Q: The target is a DUF1540 domain-containing protein from Clostridium, possibly just one domain of it: MAKLNCSVKNCTNNYDSYCCINEIKVVGAQASASEATCCENFQESEDAFTNNIQTPNINLSINCEATNCNHNSNCTCEADYVDINGAWAYECGETKCSSFSCK

The starting binder is an antibody Fv: VH: QVQLVQSGAEVKKPGASVKVSCKAFGYTFTKYVIHWVRQAPGQGLEWVGWINPKSGKTNYAQKFQGRVTMTRDTSISTAYMELSRLRSDDTAVYYCARSDSQTDSIDIWGQGTMVTVSS VL: DIQMTQSPSSVSASVGDRVTIACRASESIFSYLNWYQQRPGKAPQLLIYAASSLHSGVPSRFSGSGSGTDFTLTINSLQPEDFATYYCQQYKGDSVTFGGGTKLEIK

This is the structural model for those sequences.
């Protein structure tokens, strides 16, 4: 379980910079930098309506394919805090795990 | 060298429109969002909006809704901001600037374009 | 929109001084805050991102701190080139907003 903040406001799962699902997956098995990672669970928000009522999570489980990350242990993130960037993203590839630290 | 180069100064009358261009050099244009920020003489920075050059999607500050249009031409790596129904209080330097998705910061700024609105 | 209030609006200081500039958000913005330096007649330049991380090439005499609603920019041992206007900027909200700026002048 890690604390997570997410700046990706155009994700349907984002509420007040928290994530409303309790498990996410960071992809980028060949990543050597944050740019090569992204949040697999990104879903672009539909239209102009606000997010449906959802329960934001301060802590969640983070699965991670980026085995070159210092925080990765058996495809699980062991960081205490994870930040997902992409404040202006409209697709998964524009989201990034900014907590990625290359071995 | 990464840089943003803007079009030259403009003098306009009230009620007219202005279109400022911003050409990107030295990086992949579609990878970074372009912000437009203005600064009236002696005043602070005021965000106008942004455009995602890949998708063409935009977000405008409420103050400018209905008067501003942001576009881009990916074939020439150029973003544009058009402001219509100009007023004297639109006199400002207009900057384009890019943001980096890894840091969510505005890291490269154009040189600015002075737009003067006077009768 | 999230309002950003900077204080002071101006400060006079001498080379070698330590200066602290404050920025307050109208609601929690976590650490979604950047600091910029603008020299007279020039475009702004990024100093600090994510409240406390130094941008590449920025001297270590600059530091940022804070989270939530209260943030500070500290300049240790002022140099002649540090006399400029400083802006904070938030990116938590749907709209970006800047603080009103703090002008740092030589005493």
């Amino acid at each position: 379980m890690a604390k997570l903040n997410c700046s990706v406001k155009n994700c349907t799962n984002n509420y007040d910079s928290y994530c409303c699902i309790n498990e996410i997956k960071v992809v980028g098995a060949q990543a050597s930098a944050s740019e090569a990672t992204c949040c697999e669970n990104f879903q672009e928000s539909e239209d102009a309506f606000t997010n449906n009522i959802q329960t934001p999570n301060i802590n969640l489980s983070i699965n991670c394919e980026a085995t070159n990350c210092n925080h990765n242990s058996n495809c699980t993130c062991e960081a205490d805090y994870v930040d997902i960037n992409g404040a202006w993203a409209y697709e998964c590839g524009e989201t990034k795990c900014s907590s990625f630290s290359c071995k | 060298q990464v840089q943003l180069v803007q079009s030259g100064a403009e003098v306009k009358k009230p009620g007219a429109s202005v279109k400022v261009s911003c050409k990107a050099f030295g990086y992949t244009f579609t990878k970074y969002v372009i912000h437009w920020v203005r600064q009236a003489p002696g005043q602070g920075l005021e965000w106008v909006g942004w455009i995602n050059p890949k998708s063409g999607k935009t977000n405008y500050a409420q103050k400018f809704q209905g008067r501003v249009t942001m576009t881009r031409d990916t074939s020439i790596s150029t973003a544009y901001m058009e402001l219509s129904r100009l007023r004297s209080d639109d006199t400002a330097v207009y900057y384009c600037a890019r943001s980096d998705s890894q840091t969510d910061s505005i890291d490269i700024w154009g040189q600015g374009t002075m737009v003067t609105v006077s009768s | 929109d999230i309002q950003m209030t900077q204080s002071p609006s101006s400060v006079s200081a001498s080379v070698g001084d330590r200066v602290t500039i404050a920025c307050r958000a109208s609601e929690s913005i976590f650490s979604y805050l950047n600091w910029y330096q603008q020299r007279p007649g020039k475009a702004p330049q990024l100093l600090i991102y994510a409240a406390s991380s130094l941008h590449s090439g920025v001297p270590s005499r600059f530091s940022g701190s804070g989270s939530g609603t209260d943030f500070t920019l500290t300049i240790n041992s002022l140099q002649p080139e540090d006399f400029a206007t400083y802006y904070c900027q938030q990116y938590k909200g749907d709209s970006v907003t800047f603080g009103g700026g703090t002008k740092l002048e030589i005493k």

Where do they meet?

A: All structures and binding outcomes here are computed, not measured. Numbering runs sequentially along each chain, without an antibody scheme.

The site is mostly loops. Target Trp88 is surrounded by heavy-chain Val33, His35, Trp50 and Ser99 and light-chain Tyr91 and Val96. Heavy-chain Asp104 hydrogen-bonds to target Ser7 and the backbone of Gly86 and Ala87. Light-chain CDR-L1 covers target Ser7, Ser17 and Tyr18, and both chains contribute salt bridges.

Q: What happens with light-chain F30N, Y91E and G93R?

A: This mutant is predicted to bind far more weakly than the start, which remains the reference. It has no reliable pose, so its contacts are unknown. It gives up the CDR-L1 ring lying against target Ser17 and Tyr18 and the CDR-L3 ring against Trp88. It also puts arginine near target Lys9, where like charges could repel. Any of these might be responsible.

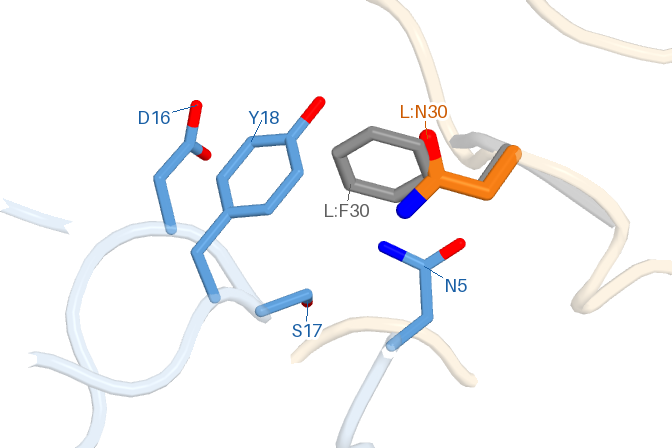
Light-chain F30N, overlaid on the earlier pose, with the old side chain gray, the new one orange, and target Asn5, Asp16, Ser17 and Tyr18 blue. Each close-up shows one of several predicted models, with close polar atoms joined by dashes; the discussion ignores those that don't recur across predictions.

Q: And heavy-chain Q102N with light-chain D94Y?

A: The pair is expected to help, and becomes the reference. In CDR-H3, the shorter Asn102 keeps the backbone hydrogen bond with target Asn85 and trades packing on Ser34 and Glu35 for packing and a hydrogen bond with Lys96. Light-chain Tyr94 rests against target Lys9, which aspartate only grazed; a ring can suit lysine's long hydrocarbon stem. Either substitution could supply the gain.

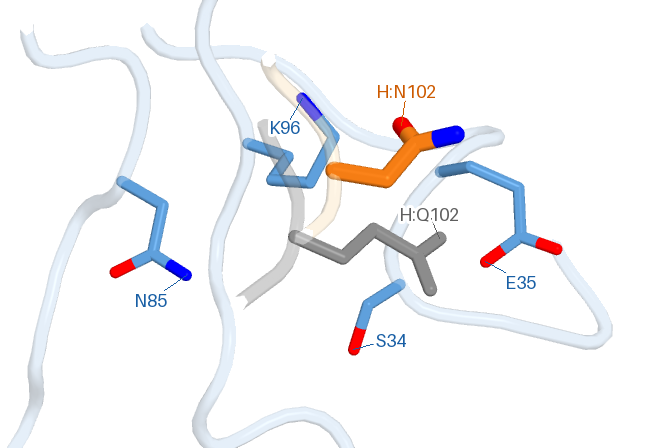
Heavy-chain Q102N with target Ser34, Glu35, Asn85 and Lys96.

Q: What about light-chain F30Y and Y91Q?

A: Predicted binding is much weaker, with no dependable pose. Tyrosine adds a hydroxyl where light-chain Phe30 meets target Asn5, Ser17 and Tyr18, while glutamine removes the ring against Ser7 and Trp88. Crowding or lost packing could explain it.

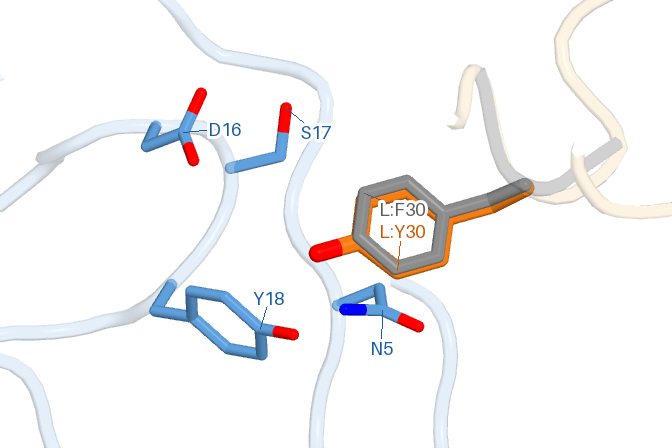
Light-chain F30Y on the earlier pose, beside target Asn5, Ser17 and Tyr18.

Q: How do heavy-chain S99G and S105A fare with light-chain G93S?

A: They are expected to hurt. In CDR-H3, Gly99 only brushes target Trp88, where serine packed, and Ala105 loses a faint contact with that ring. Light-chain Ser93 stays at the edge of target Lys9, while light-chain Tyr91 stops packing against target Ser7. The fit may be looser overall.

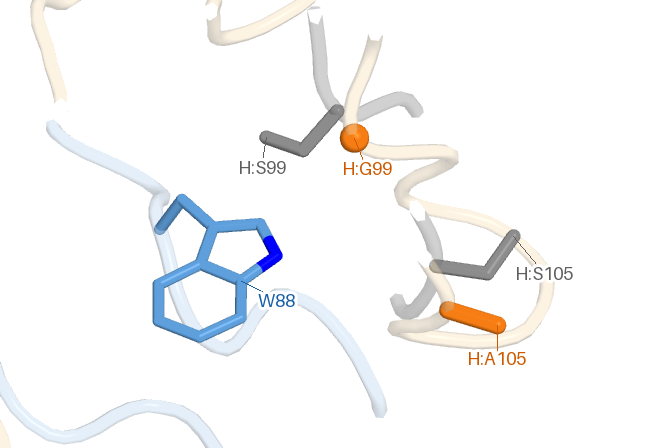
Heavy-chain S99G and S105A with target Trp88.

Q: What of heavy-chain D104K with light-chain Y91V and V96I?

A: The mutant is predicted to bind far more weakly and cannot be placed with confidence. Heavy-chain Asp104 can accept hydrogen bonds from target Ser7 and backbone amides, which lysine's side chain cannot. Both light-chain substitutions also reshape the surface facing target Trp88, so the cause is uncertain.

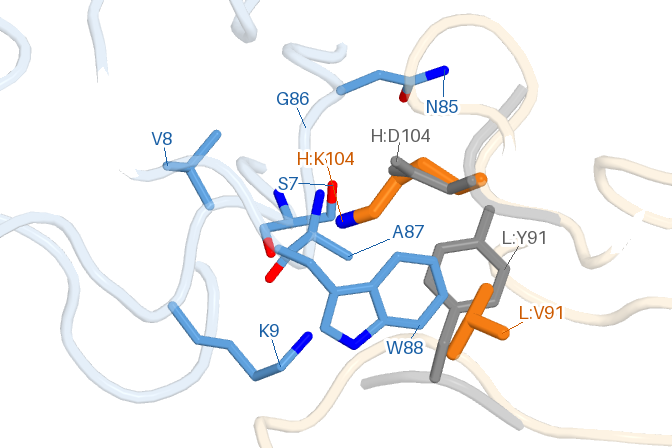
Heavy-chain D104K and light-chain Y91V on the earlier pose, near target Ser7, Lys9, Gly86, Ala87 and Trp88.

Q: And heavy-chain S101T with S105A?

A: This pair is expected to hurt. Heavy-chain Ser101 skims target Asn85, Gly86, Glu94 and Lys96, whereas branched threonine grazes only Lys96. Ala105 again loses touch with target Trp88. Heavy-chain Ser99 gains a hydrogen bond to that tryptophan, but packing disappears between heavy-chain Lys54 and target Glu91, and between light-chain Tyr91 and target Ser7.

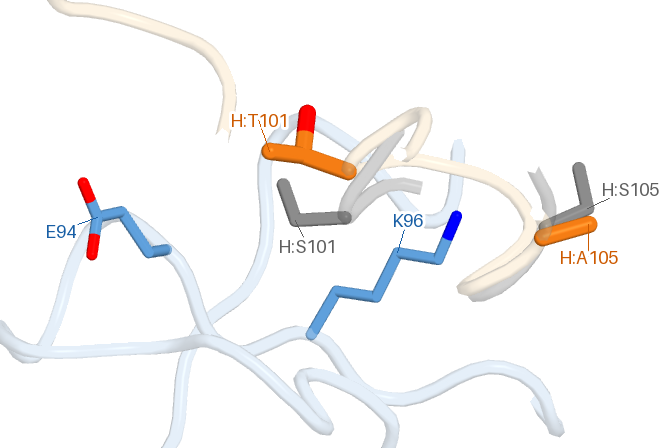
Heavy-chain S101T and S105A with target Glu94 and Lys96.

Q: What do heavy-chain S101D and N102Q do?

A: The mutant is predicted to bind more weakly. Asp101 gains a backbone hydrogen bond with target Lys96, but the restored Gln102 loses its hold on that lysine, keeping only the backbone bond with Asn85. Light-chain Tyr91 also leaves target Ser7. The new bond apparently does not compensate.

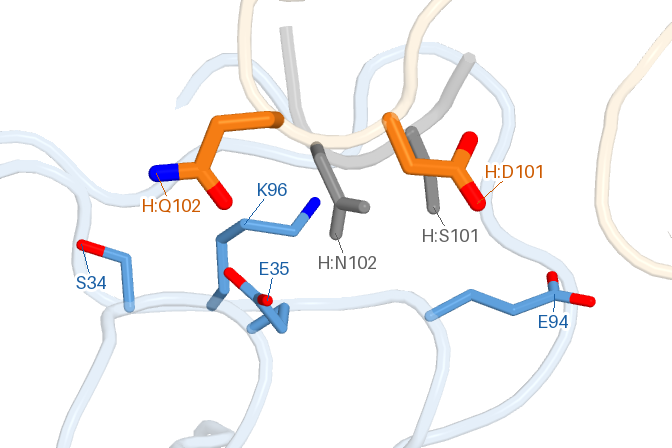
Heavy-chain S101D and N102Q with target Ser34, Glu35, Glu94 and Lys96.

Q: How about heavy-chain S105M with light-chain Y91Q and K92Q?

A: They are expected to hurt badly, leaving no trustworthy pose. The glutamines remove light-chain Tyr91's ring and the positive charge that pairs Lys92 with target Asp16. Methionine adds bulk near target Trp88, where room may be limited.

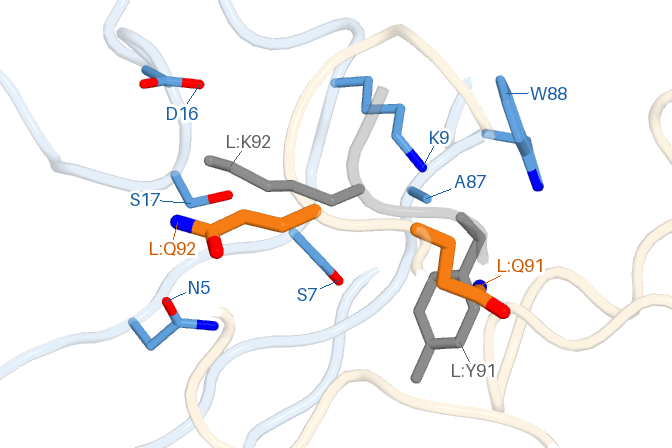
Light-chain Y91Q and K92Q with target Ser7, Lys9, Asp16 and Trp88.

Q: And heavy-chain D104Q with light-chain V96Y?

A: Much weaker binding is predicted, with the pose unresolved. Glutamine is longer than aspartate and uncharged, so it may miss the hydrogen bonds to target Ser7, Gly86 and Ala87. Tyrosine might also crowd target Trp88, which valine lightly touches.

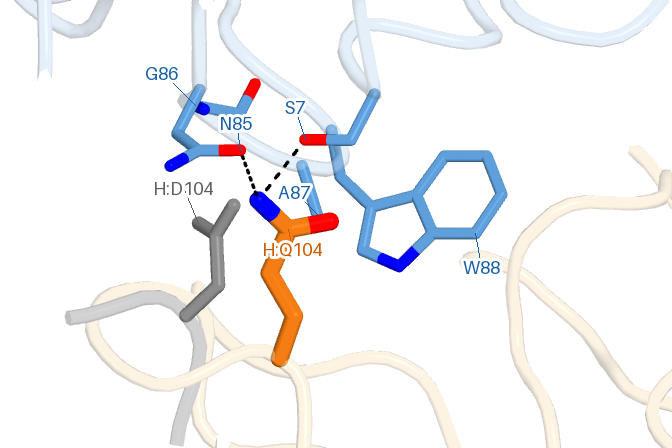
Heavy-chain D104Q with target Ser7 and Asn85 through Trp88.

Q: What happens with heavy-chain S99G and S101N plus light-chain H55Y?

A: This mutant is predicted to bind more tightly, and all three substitutions enter the reference. Where serine made only glancing contacts, heavy-chain Asn101 packs against target Gly86 and Trp88, pairs backbone to backbone with Gly86, and hydrogen-bonds to the backbone of Ala87 and Trp88. An amide both donates and accepts hydrogen bonds, which suits an exposed loop.

Heavy-chain Gly99 and light-chain Tyr91 give up packing on target Trp88, and Tyr55 in CDR-L2, like histidine, makes no lasting contact. Asn101 is a plausible source of the gain, perhaps with glycine making room, but no mutant isolates it.

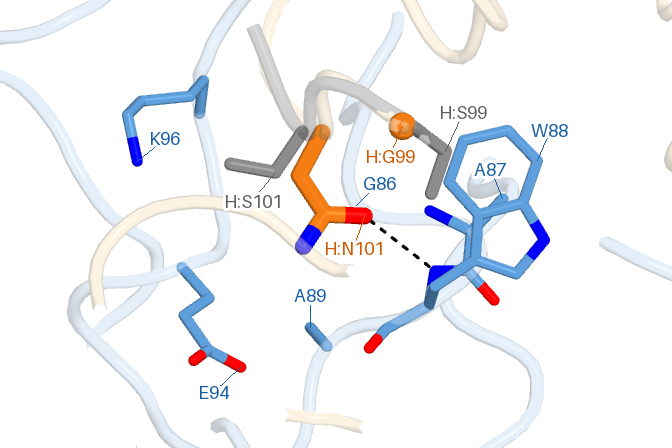
Heavy-chain S101N and S99G with target Gly86 through Ala89, Glu94 and Lys96.

Q: What about heavy-chain K31S and light-chain G93S?

A: Predicted binding is about the same, so the reference stays. Neither lysine nor serine at that CDR-H1 position steadily engages the target, and light-chain Ser93 grazes target Lys9 just as glycine does.

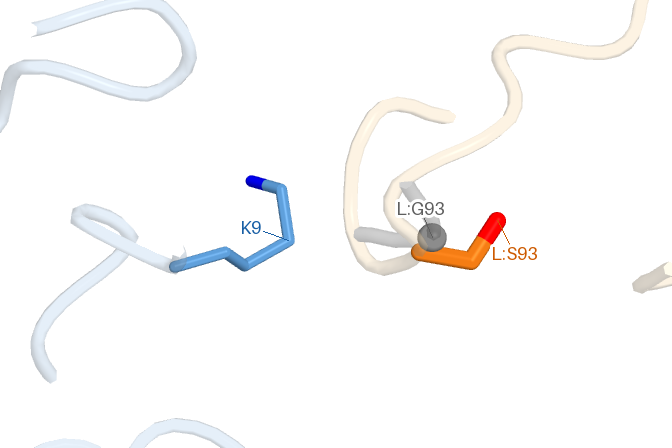
Light-chain G93S with target Lys9.

Q: And heavy-chain T103I with light-chain G93S?

A: They are expected to make little difference and are not kept. Isoleucine, like threonine, scarcely reaches target Asn85, so its extra hydrophobic surface seems unused. Light-chain Ser93 again only skims target Lys9.

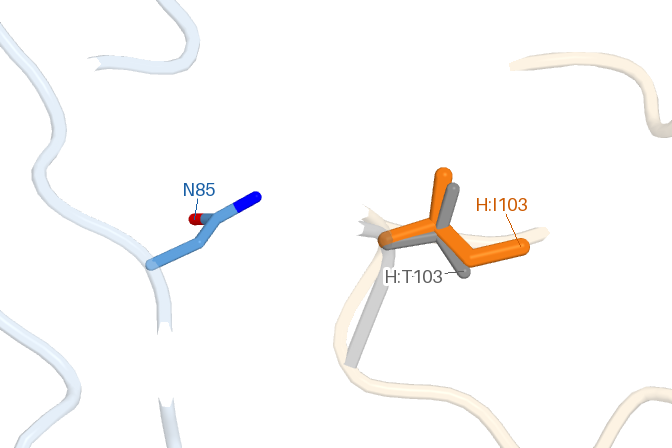
Heavy-chain T103I with target Asn85.

Q: How do heavy-chain D104L and light-chain Y94W fare?

A: The mutant is predicted to bind far more weakly, with no credible pose. Leucine resembles aspartate in shape, but its side chain cannot hydrogen-bond to target Ser7 or the loop backbone. Tryptophan enlarges the ring against target Lys9 and may share the blame.

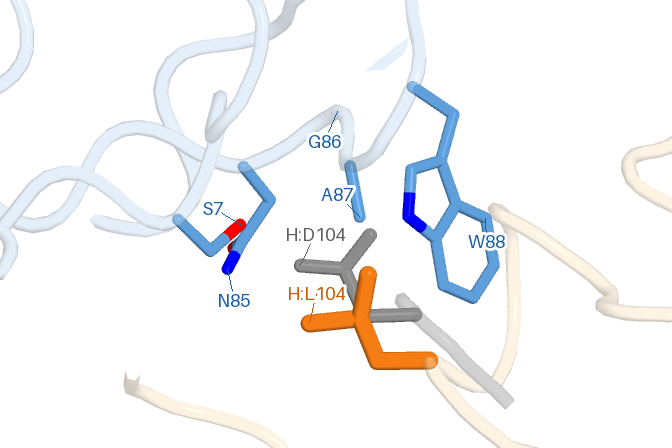
Heavy-chain D104L with target Ser7 and Asn85 through Trp88.

Q: What of heavy-chain K31S with S105A?

A: The pair is expected to hurt. Ser31 stays off the target, Ala105 brushes target Trp88 as serine does, and heavy-chain Asn52 trades its hydrogen bond to target Glu94 for packing on Tyr90. Every mutant with S105A fares worse, whereas K31S seems tolerated elsewhere, so suspicion falls on alanine. Its own contacts do not explain why; the serine hydroxyl might support CDR-H3's shape.

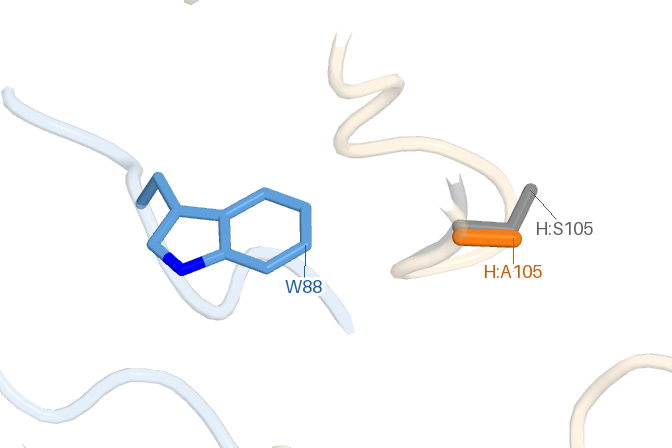
Heavy-chain S105A with target Trp88.

Q: And heavy-chain K31S and N52S with light-chain V96I?

A: Binding is predicted to be essentially unchanged, and the reference stands. In CDR-H2, the shorter Ser52 loses the hydrogen bond to target Glu94 but lies against Tyr90. The larger light-chain Ile96 packs against target Trp88, and heavy-chain Ser31 remains uninvolved. Gains and losses may cancel.

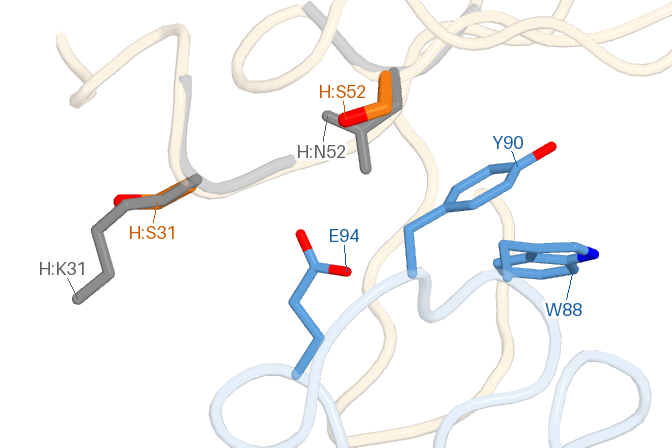
Heavy-chain N52S and K31S with target Trp88, Tyr90 and Glu94.

Q: What about heavy-chain N52F and S105W with light-chain G93V?

A: They are expected to hurt severely, and no reliable pose emerges. Phenylalanine cannot keep the hydrogen bond to target Glu94, while tryptophan and valine add bulk near target Trp88 and Lys9, respectively. Crowding is a reasonable guess.

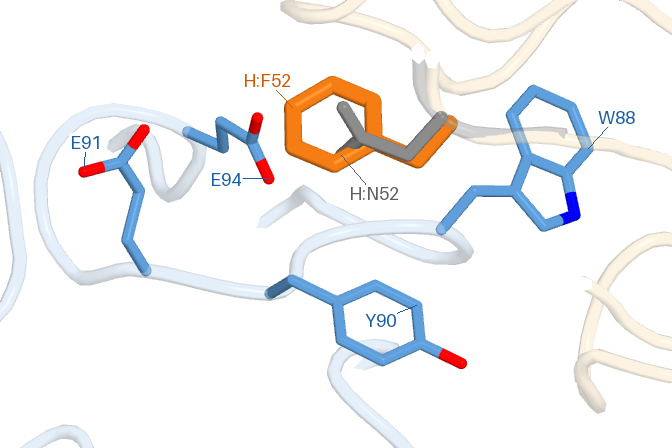
Heavy-chain N52F on the earlier pose, near target Trp88, Tyr90, Glu91 and Glu94.

Q: And heavy-chain I106L with light-chain G93S?

A: No appreciable change in binding is expected, and neither is adopted. Leucine rearranges a hydrophobic CDR-H3 side chain that hardly meets target Trp88 in either form. Light-chain Ser93 remains marginal to target Lys9.

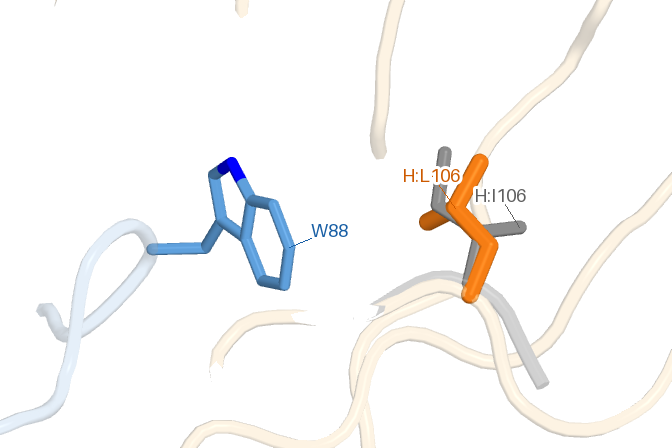
Heavy-chain I106L with target Trp88.

Q: Which design comes out best overall?

A: The one carrying heavy-chain S99G, S101N and Q102N with light-chain H55Y and D94Y: VH: QVQLVQSGAEVKKPGASVKVSCKAFGYTFTKYVIHWVRQAPGQGLEWVGWINPKSGKTNYAQKFQGRVTMTRDTSISTAYMELSRLRSDDTAVYYCARGDNNTDSIDIWGQGTMVTVSS VL: DIQMTQSPSSVSASVGDRVTIACRASESIFSYLNWYQQRPGKAPQLLIYAASSLYSGVPSRFSGSGSGTDFTLTINSLQPEDFATYYCQQYKGYSVTFGGGTKLEIK

It is predicted to bind far more tightly than the start, though confidence in its modelled interface is moderate.

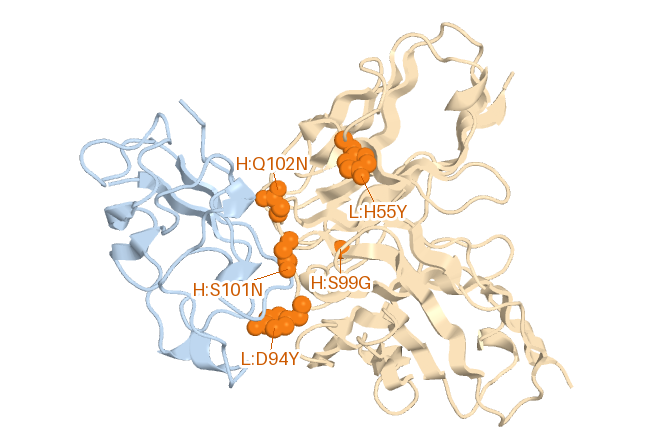
The final complex, with the target pale blue, the binder pale orange and the substituted side chains as orange spheres.

Q: What does this target want from a binder?

A: The predictions favor short polar side chains in heavy-chain CDR-H3: Asn101, Asn102 and Asp104, hydrogen-bonding along target Asn85 through Trp88. Heavy-chain Val33, His35 and Trp50 supply packing around target Trp88. Heavy-chain Lys54 and Lys57 and light-chain Lys92 offer positive charges to target Glu91, Glu44 and Asp16, respectively. Light-chain aromatics Phe30, Tyr32, Tyr91 and Tyr94 engage the target's patch around Ser7, Lys9 and Ser17.

They disfavor replacing heavy-chain Asp104 or Ser105, or light-chain Tyr91: every mutant doing so loses ground, although each carries other substitutions too. Modest changes at heavy-chain 31, 103 and 106, or serine at light-chain 93, appear tolerated but bring no predicted gain.